User: The target is a cupin type-2 domain-containing protein: MSNAKDYPYATHLDVKFPGLSIVDVPALVRACTDRWYNQTLCRVNDSVVRLGVMEGEYHWHKHENDDEFFFVLEGHFIIDLEDRSIDLRPREGFVVPKGVVHCTRAPERAVILMVETAAVVPTGDA

The starting minibinder is: GIDDADINLDDISDPFARYRRLKRLFRRYLRQGKAGELDAAEMRRVFKRLIRLLVHELEAAEDPALIRKLIALGQRMMRENRALMAEYERQARQ

Co-folded model of the target and the binder:
């Protein structure tokens, strides 16, 4: 078994919902007790949709080969870029293009969707 | 101005020593920015360079203690840089 890098965040890559299944986001949000929890909902072609229930600050990272789309369901989600910050409210979204260094934070509990390639490791390139 | 070649870790092989150099570089430039010795554009260039170095170090890091230090440093760097950019904006309105 290879050693995986030990990040202090809850991140789950297993796909929870097969095709032809309702993705029950409310049930998953109600069940979540972690402050920063990233889980994978479903696969669409070569991409996955992930759900984040998040409060606090993440770390600076990039995905050299993969774009990452963030979409806010609840709360307040901030994407810090090298030169500015993007403040997202419910029903707002933002694409961080491949190679762009960024850091994410949620000053209060936020619920977000993320769309990215299935190969993406949420903690960043390593 | 600031030469990007002066902001590097190339002569240090030990990852914890590289972290300590990065932290010292940030503290130095932050102090200069607060003292008015760097303008906003110069400080933005420094911050971009330092964050890119930080991400590179974090991508290479395997020791959990080092990972935590780099994460904390990056978060601190962002908070301090936001405050300094806000101060530059206030000064520009004067």
């Amino acid at each position: 078994m290879s050693n995986a890098k030990d990040y202090p965040y809850a991140t789950h890559l297993d796909v929870k919902f097969p095709g032809l299944s309702i993705v029950d986001v409310p049930a998953l949000v109600r069940a979540c007790t972690d402050r920063w929890y990233n889980q994978t909902l479903c696969r669409v072609n070569d991409s996955v949709v992930r759900l984040g229930v998040m409060e606090g600050e993440y770390h600076w990272h990039k995905h050299e080969n993969d774009d990452e789309f963030f979409f806010v369901l609840e709360g307040h989600f901030i994407i810090d870029l090298e030169d500015r910050s993007i403040d997202l409210r419910p029903r707002e979204g933002f694409v961080v293009p491949k190679g762009v260094v960024h850091c994410t934070r949620a000053p209060e509990r936020a619920v977000i969707l993320m769309v990215e390639t299935a190969a993406v490791v949420p903690t960043g390139d390593a | 101005g600031i030469d990007d070649a002066d902001i590097n870790l190339d002569d240090i092989s030990d990852p914890f020593a590289r972290y300590r150099r990065l932290k010292r570089l940030f503290r130095r430039y932050l102090r200069q920015g607060k003292a008015g010795e760097l303008d906003a554009a110069e400080m933005r260039r420094v911050f971009k360079r330092l964050i890119r170095l930080l991400v590179h170090e974090l991508e290479a890091a395997e020791d959990p203690a080092l990972i935590r230090k780099l994460i904390a440093l990056g978060q601190r760097m962002m908070r301090e840089n936001r405050a300094l950019m806000a101060e530059y904006e206030r000064q520009a309105r004067q």

Where do they meet?

Advisor: The binder's second and third helices lie against a site made mostly of loops. Binder Phe47, Ile51, Leu54, Val55, Gly74 and Met78 gather around target Trp60. Other contacts reach the target's Lys5 to Pro8, Glu57 to His59, and Glu82. All structures and outcomes here are computed, not measured, and real binding may differ.

User: With the starting binder as the template, what is the expected effect of Ile71→Asp + Arg79→Leu?

Advisor: Binding is expected to fall sharply, and the model cannot place the variant with confidence. In the template, Ile71 rests against target Tyr7, Pro8 and His59, while Arg79 forms a salt bridge with target Glu57. Putting a charge against those rings and removing the ion pair could both be costly.

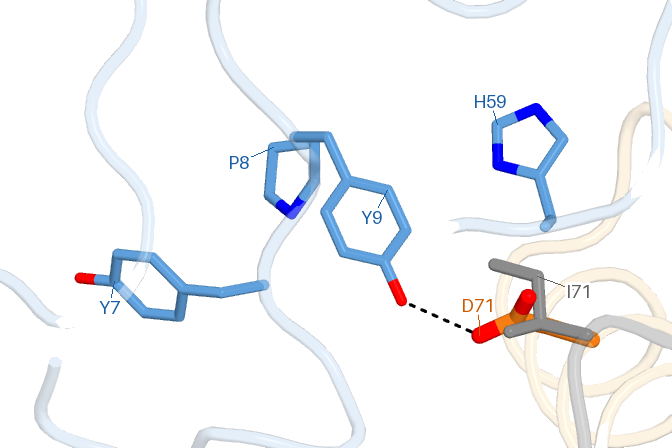
Ile71→Asp beside target Tyr7, Pro8, Tyr9 and His59, with the old side chain gray, the new one orange and target residues blue. Dashes in these pictures mark polar contacts in a single prediction; the discussion ignores those that don't recur across predictions.

User: What does Ile51→Thr + Arg52→Tyr + Gly74→Leu do to the strength of the complex?

Advisor: It is predicted to weaken it greatly, leaving no reliable pose. Ile51 lies against target Trp60, and Gly74 hydrogen-bonds to that residue through its backbone. Threonine offers less nonpolar surface, leucine may crowd the ring, and tyrosine cannot reproduce Arg52's salt bridge with target Glu82.

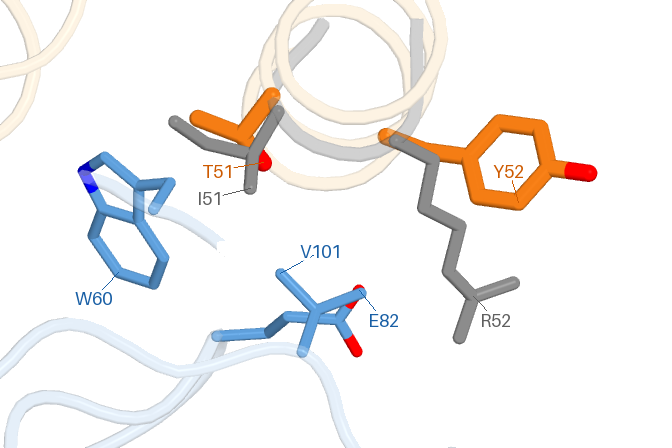
Arg52→Tyr and Ile51→Thr, overlaid on the template's pose, near target Trp60, Glu82 and Val101.

User: Does Phe47→Leu + Arg79→Leu + Arg82→Thr weaken or strengthen the binder's grip?

Advisor: It weakens the predicted grip severely, and the binder's position becomes uncertain. The variant gives up Phe47's aromatic contact with target Trp60 and Arg79's bridge to target Glu57. Removing binder Arg82 might ease repulsion from target Arg105, but no net benefit shows.

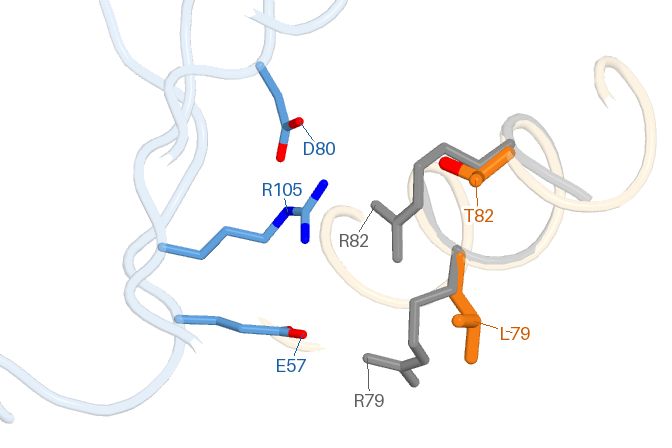
Arg82→Thr and Arg79→Leu, overlaid on the template's pose, near target Glu57, Asp80 and Arg105.

User: Would Pro64→Arg + Arg79→Met outcompete the template?

Advisor: No, it is predicted to lose by a wide margin, with no dependable pose. Pro64 only grazes target Asp6, so suspicion falls on losing Arg79's bridge to target Glu57. Each replacement of Arg79 so far has fared badly, though always alongside other substitutions.

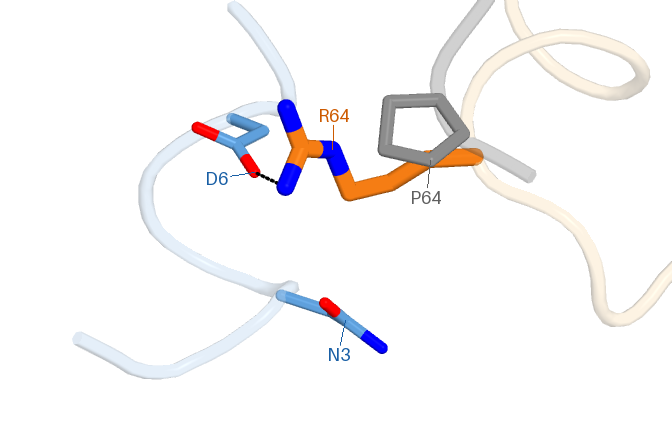
Pro64→Arg near target Asn3 and Asp6.

User: Evaluate the effect of Lys48→Arg + Gln75→His on affinity.

Advisor: Predicted affinity increases, and this variant becomes the template. Arg48 lies against target Glu82 as the lysine did. Gln75 hydrogen-bonded to the backbone of target Glu57 and Tyr58; His75 keeps the Tyr58 bond and still packs against and bonds to Glu57. Such similar contacts do not reveal which substitution helps.

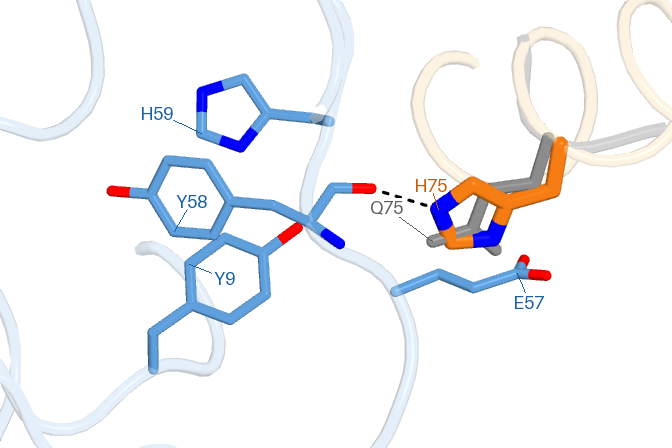
Gln75→His among target Tyr9, Glu57, Tyr58 and His59.

User: Can I order Gly1→Pro + Met78→Gly without worrying about losing binding?

Advisor: Going by the prediction, yes: binding should improve greatly, and both substitutions join the template. Position 1 has no stable target contact either way. Met78 pressed against target Trp60 and Asp80, whereas glycine just brushes Trp60. Less bulk may let the helix settle more comfortably, but that is an inference, and the proline could contribute.

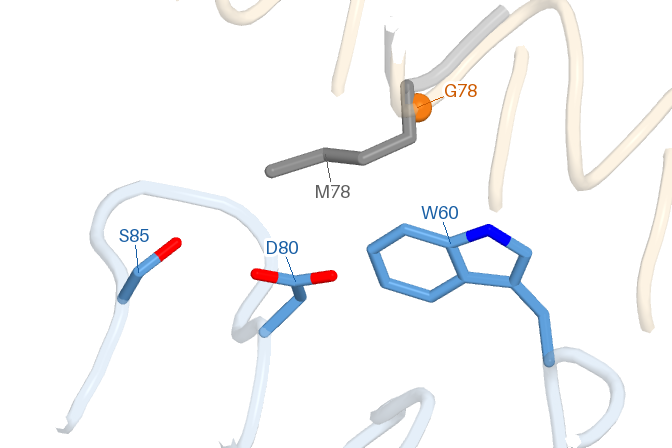
Met78→Gly near target Trp60, Asp80 and Ser85.

User: What should I expect from Ile51→Tyr + Ile67→Asn?

Advisor: Much weaker binding is expected, with no trustworthy placement. Both isoleucines cover aromatic rings of the target, Ile51 at Trp60 and Ile67 at Tyr7. Tyrosine may be too bulky for the first spot, and asparagine too polar for the second.

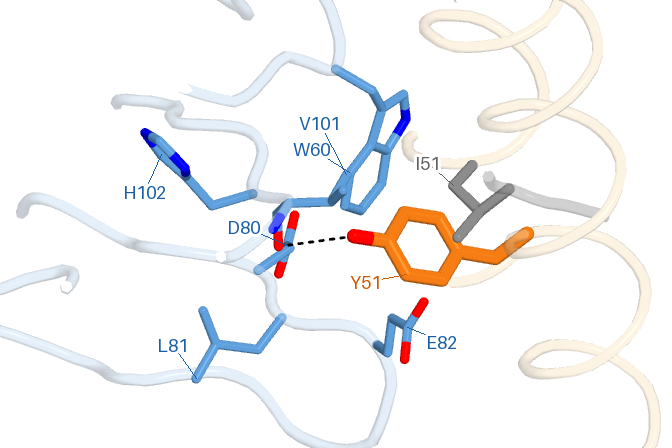
Ile51→Tyr near target Trp60, Asp80, Leu81, Glu82, Val101 and His102.

User: How does Ile51→Val + Ala61→Glu + His75→Phe affect the complex's strength?

Advisor: It weakens the modelled complex substantially. Val51 still meets target Trp60, but Glu61 loses alanine's backbone hydrogen bond to target Lys5. Phe75 lies against target Glu57, Tyr58 and His59, yet cannot bond to Tyr58's backbone as histidine did. Binder Leu58 also loses contact with target His59, and binder Glu59 with target Asp125. The added ring contacts apparently do not repay these losses.

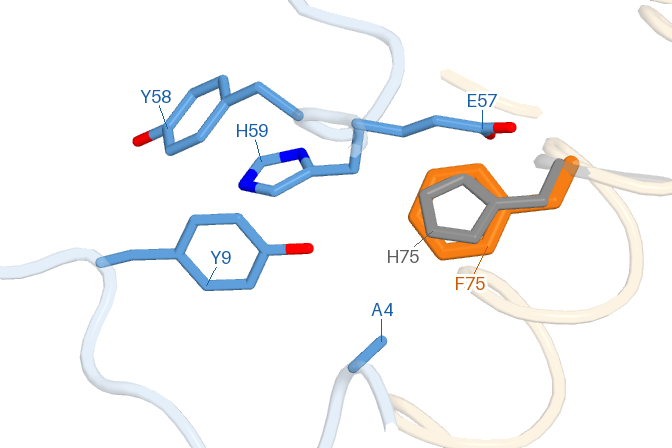
His75→Phe among target Ala4, Tyr9, Glu57, Tyr58 and His59.

User: Does Glu59→Lys + Gly78→Asn tighten or loosen the grip?

Advisor: It loosens the predicted grip considerably. Lys59 avoids glutamate's like-charge approach to target Asp125 and bonds to that residue's backbone, but sacrifices the salt bridge with target Lys62. Asn78 touches target Trp60 and hydrogen-bonds to target Asp80. Meanwhile, binder Gly74 loses its bond to Trp60, and binder Val55 its contact with target Val101. Refilling position 78 may push the helices out of place.

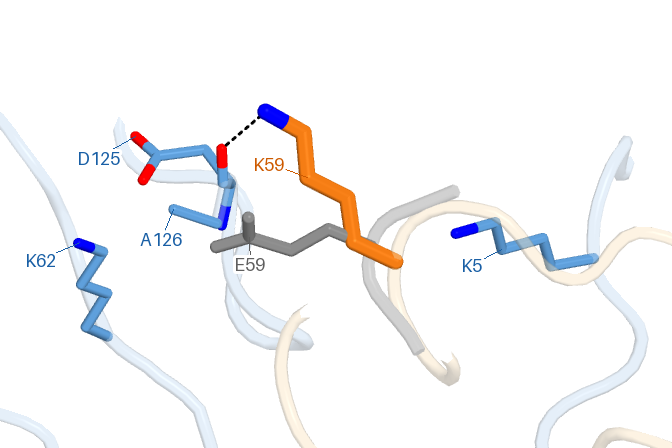
Glu59→Lys near target Lys5, Lys62, Asp125 and Ala126.

User: Would Arg48→Lys + Ile51→Met beat the template for the target?

Advisor: No, the prediction has it losing. Lys48 still touches target Glu82 and Met51 still touches target Trp60, so the contacts offer no explanation. Flexible methionine may fit less snugly than branched isoleucine, or the return to lysine may undo an earlier gain.

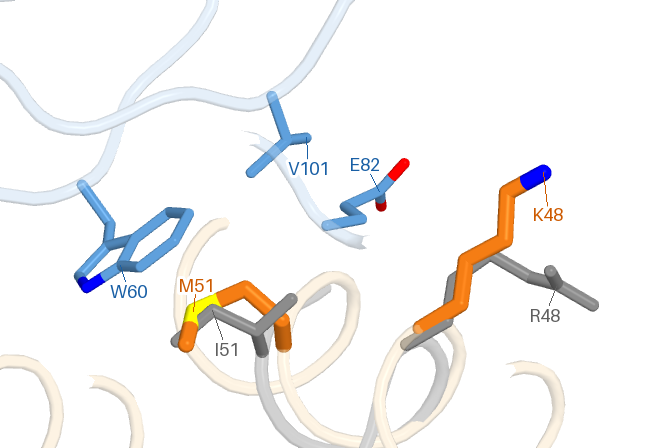
Ile51→Met and Arg48→Lys near target Trp60, Glu82 and Val101.

User: What happens to affinity with Ile51→Met + Arg52→Lys + Gly74→Leu?

Advisor: Computed affinity drops steeply, and no convincing pose emerges. Lysine preserves Arg52's charge, though perhaps not its geometry against target Glu82. Methionine again alters the packing on target Trp60. Leucine at 74 adds bulk where the binder's backbone bonds to Trp60, and both variants carrying it lose their pose, which suggests crowding.

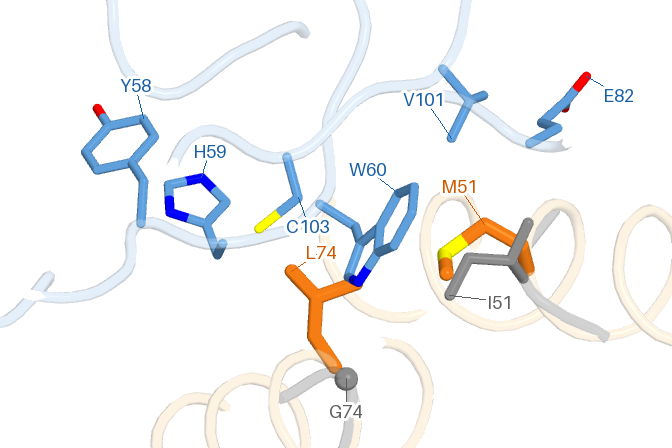
Ile51→Met and Gly74→Leu, overlaid on the template's pose, near target Tyr58, His59, Trp60, Glu82, Val101 and Cys103.

User: Is Ser13→Thr + Ala60→Glu + Ile71→Glu safe to order?

Advisor: No, binding is predicted to drop. Position 13 makes no lasting target contact, and Glu60 loses alanine's faint touch on target Lys5. Glu71 keeps isoleucine's contacts with target Tyr7 and His59 and adds a hydrogen bond to Tyr7, but leaves Pro8. Binder Glu59 also slips off target Asp125. This patch seems to prefer a nonpolar partner.

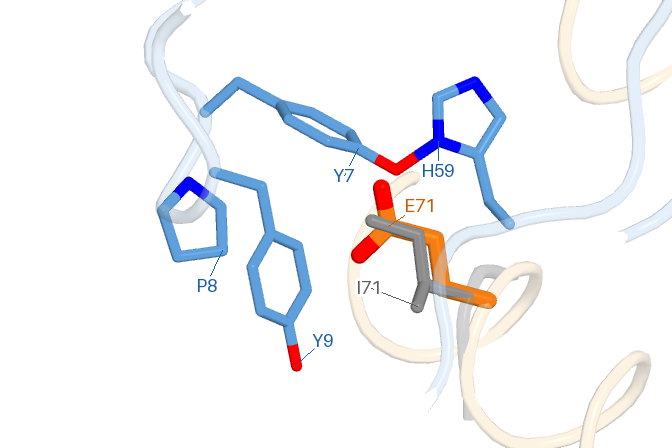
Ile71→Glu beside target Tyr7, Pro8, Tyr9 and His59.

User: What effect is expected from Arg48→Tyr + Ile51→Met + Ile67→Lys?

Advisor: Binding is expected to diminish markedly. Tyr48 stays against target Glu82 but lacks arginine's complementary charge. Met51 retains target Trp60 and also reaches Glu82. Lys67 hardly meets target Tyr7, which isoleucine packed against, so lost nonpolar cover is one plausible cause.

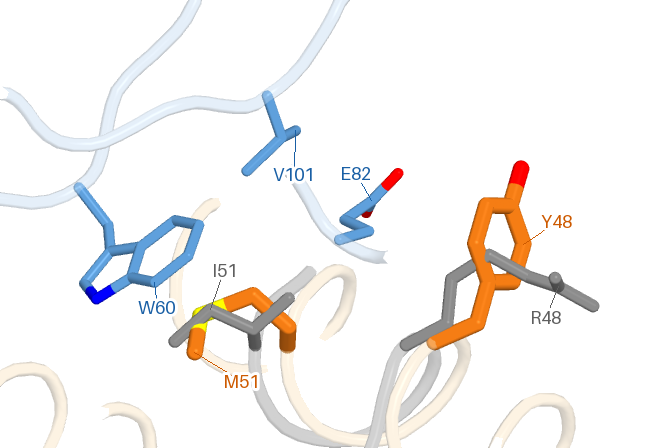
Ile51→Met and Arg48→Tyr near target Trp60, Glu82 and Val101.

User: What does Arg48→Lys + Arg52→His + Arg82→Trp do to the complex?

Advisor: It is predicted to weaken it greatly. Lys48 keeps its contact, but His52 trades the salt bridge with target Glu82 for a hydrogen bond and touches target Val101. Binder Arg82, which in this template bridges to target Asp80, gives way to a tryptophan that hydrogen-bonds there and spreads over target Leu81, Asp83, Arg84 and Ser85. Binder His75 and Arg79 gain bonds to target Glu57, while binder Glu59 leaves target Asp125. The surrendered salt bridges may outweigh the additions.

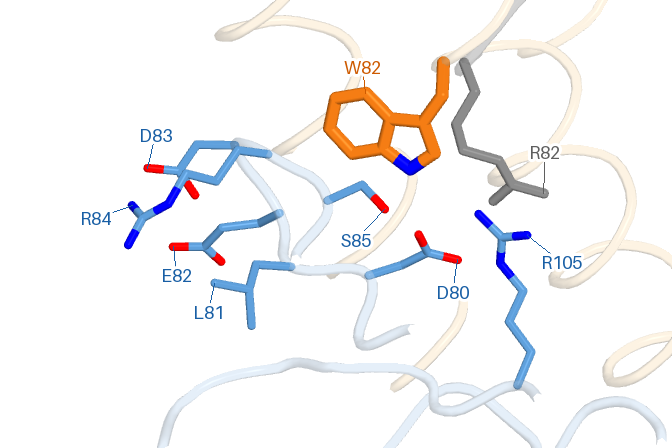
Arg82→Trp near target Asp80, Leu81, Glu82, Asp83, Arg84, Ser85 and Arg105.

User: Is the grip stronger or weaker with Pro64→Ser + Ile67→Val + His75→Asn?

Advisor: It is predicted to be stronger, and the template takes on all three. Ser64 only skims target Asp6, like the proline. Val67 keeps isoleucine's contact with target Tyr7 and also meets target Lys5. Asn75 preserves histidine's packing on target Glu57 and its bond to the Tyr58 backbone. Smaller side chains of similar character may fit better, though none can be credited alone.

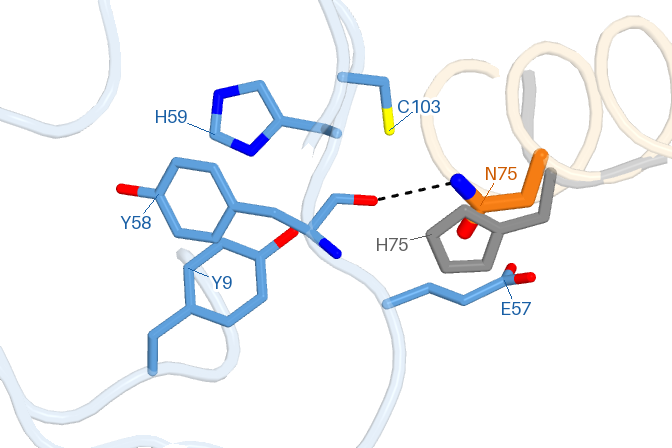
His75→Asn among target Tyr9, Glu57, Tyr58, His59 and Cys103.

User: Would Arg48→His + Leu58→Thr win against the template?

Advisor: No, it is predicted to lose. His48 still touches target Glu82, but is probably mostly uncharged. Thr58 keeps the backbone bond to target Lys5 while losing leucine's packing on target His59, perhaps because it is too short. Binder Ile51 gains a contact with Glu82, and binder Arg82 stops packing against target Asp80.

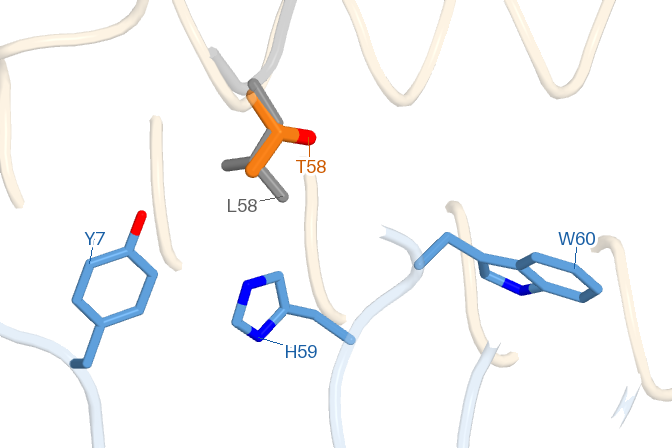
Leu58→Thr near target Tyr7, His59 and Trp60.

User: How does affinity respond to Ile51→Val + Leu54→Tyr + Leu58→Tyr?

Advisor: Predicted affinity falls a long way, and the model finds no secure pose. In the template, Ile51 sits against target Trp60, Leu54 lightly touches it, and Leu58 meets target His59. Two tyrosines may overfill this face of the helix, while valine trims the cover on Trp60.

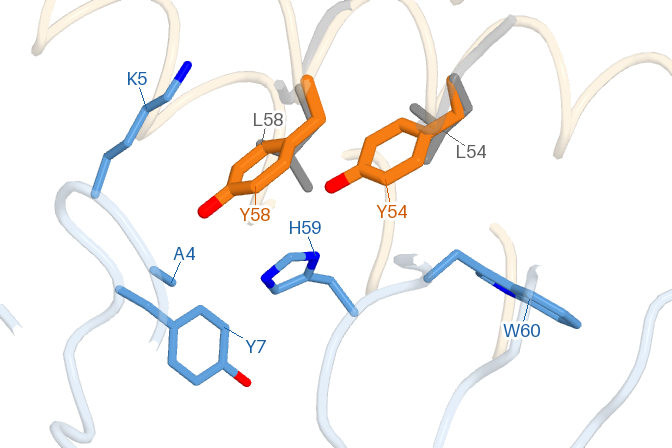
Leu58→Tyr and Leu54→Tyr near target Ala4, Lys5, Tyr7, His59 and Trp60.

User: Could I order Arg52→Val + Ile71→Met + Asn75→Met and keep binding?

Advisor: No, a large loss is predicted, with the binder's placement unresolved. Valine cannot form Arg52's salt bridge with target Glu82, and methionine cannot replace Asn75's hydrogen bond to the target's Tyr58 backbone. Met71 may also fit target Tyr7 and His59 less well than isoleucine.

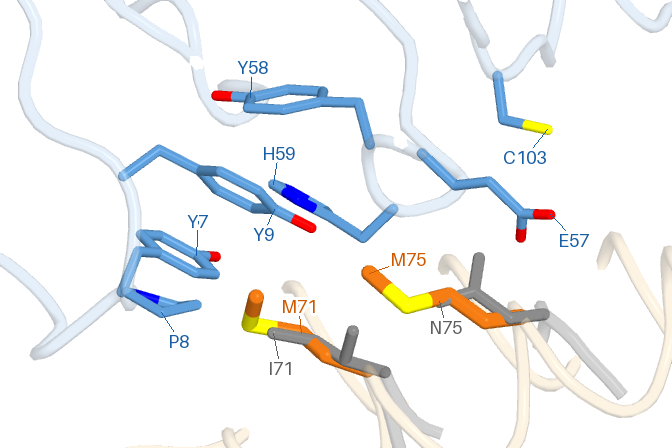
Ile71→Met and Asn75→Met near target Tyr7, Pro8, Tyr9, Glu57, Tyr58, His59 and Cys103.

User: Which design comes out best overall?

Advisor: The template carrying Gly1→Pro + Lys48→Arg + Pro64→Ser + Ile67→Val + Gln75→Asn + Met78→Gly. It is predicted to bind far better than the start, with a confidently modelled interface. Its sequence is: PIDDADINLDDISDPFARYRRLKRLFRRYLRQGKAGELDAAEMRRVFRRLIRLLVHELEAAEDSALVRKLIALGNRMGRENRALMAEYERQARQ

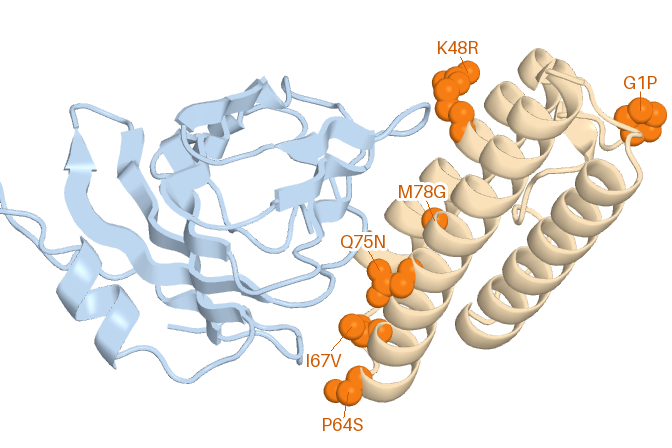
The whole final complex, with the target pale blue, the binder pale orange and side chains that differ from the start as orange spheres.

User: What does this target want from a binder?

Advisor: The predictions favor a close nonpolar fit around target Trp60, supplied by binder Phe47, Ile51 and Val55, with glycine leaving room at 74 and 78. Every variant replacing Ile51 fares worse, although no substitution is tested alone. Target Tyr7 and His59 appear to suit medium-sized aliphatic side chains, here Leu58, Val67 and Ile71.

Around that core, the predictions favor a compact hydrogen-bond donor at binder 75 for the target's Tyr58 backbone, and backbone bonds from binder 58, 59 and 61 to target Lys5. They also favor binder Arg48 and Arg52 facing target Glu82, binder Arg82 facing target Asp80, and binder Glu59 facing target Lys62. Arg79 seems worth keeping, though its bridge to target Glu57 is absent from the final model.

They argue against bulk near Trp60, polar or charged side chains at 67 and 71, and trading salt bridges or backbone hydrogen bonds for extra contact surface.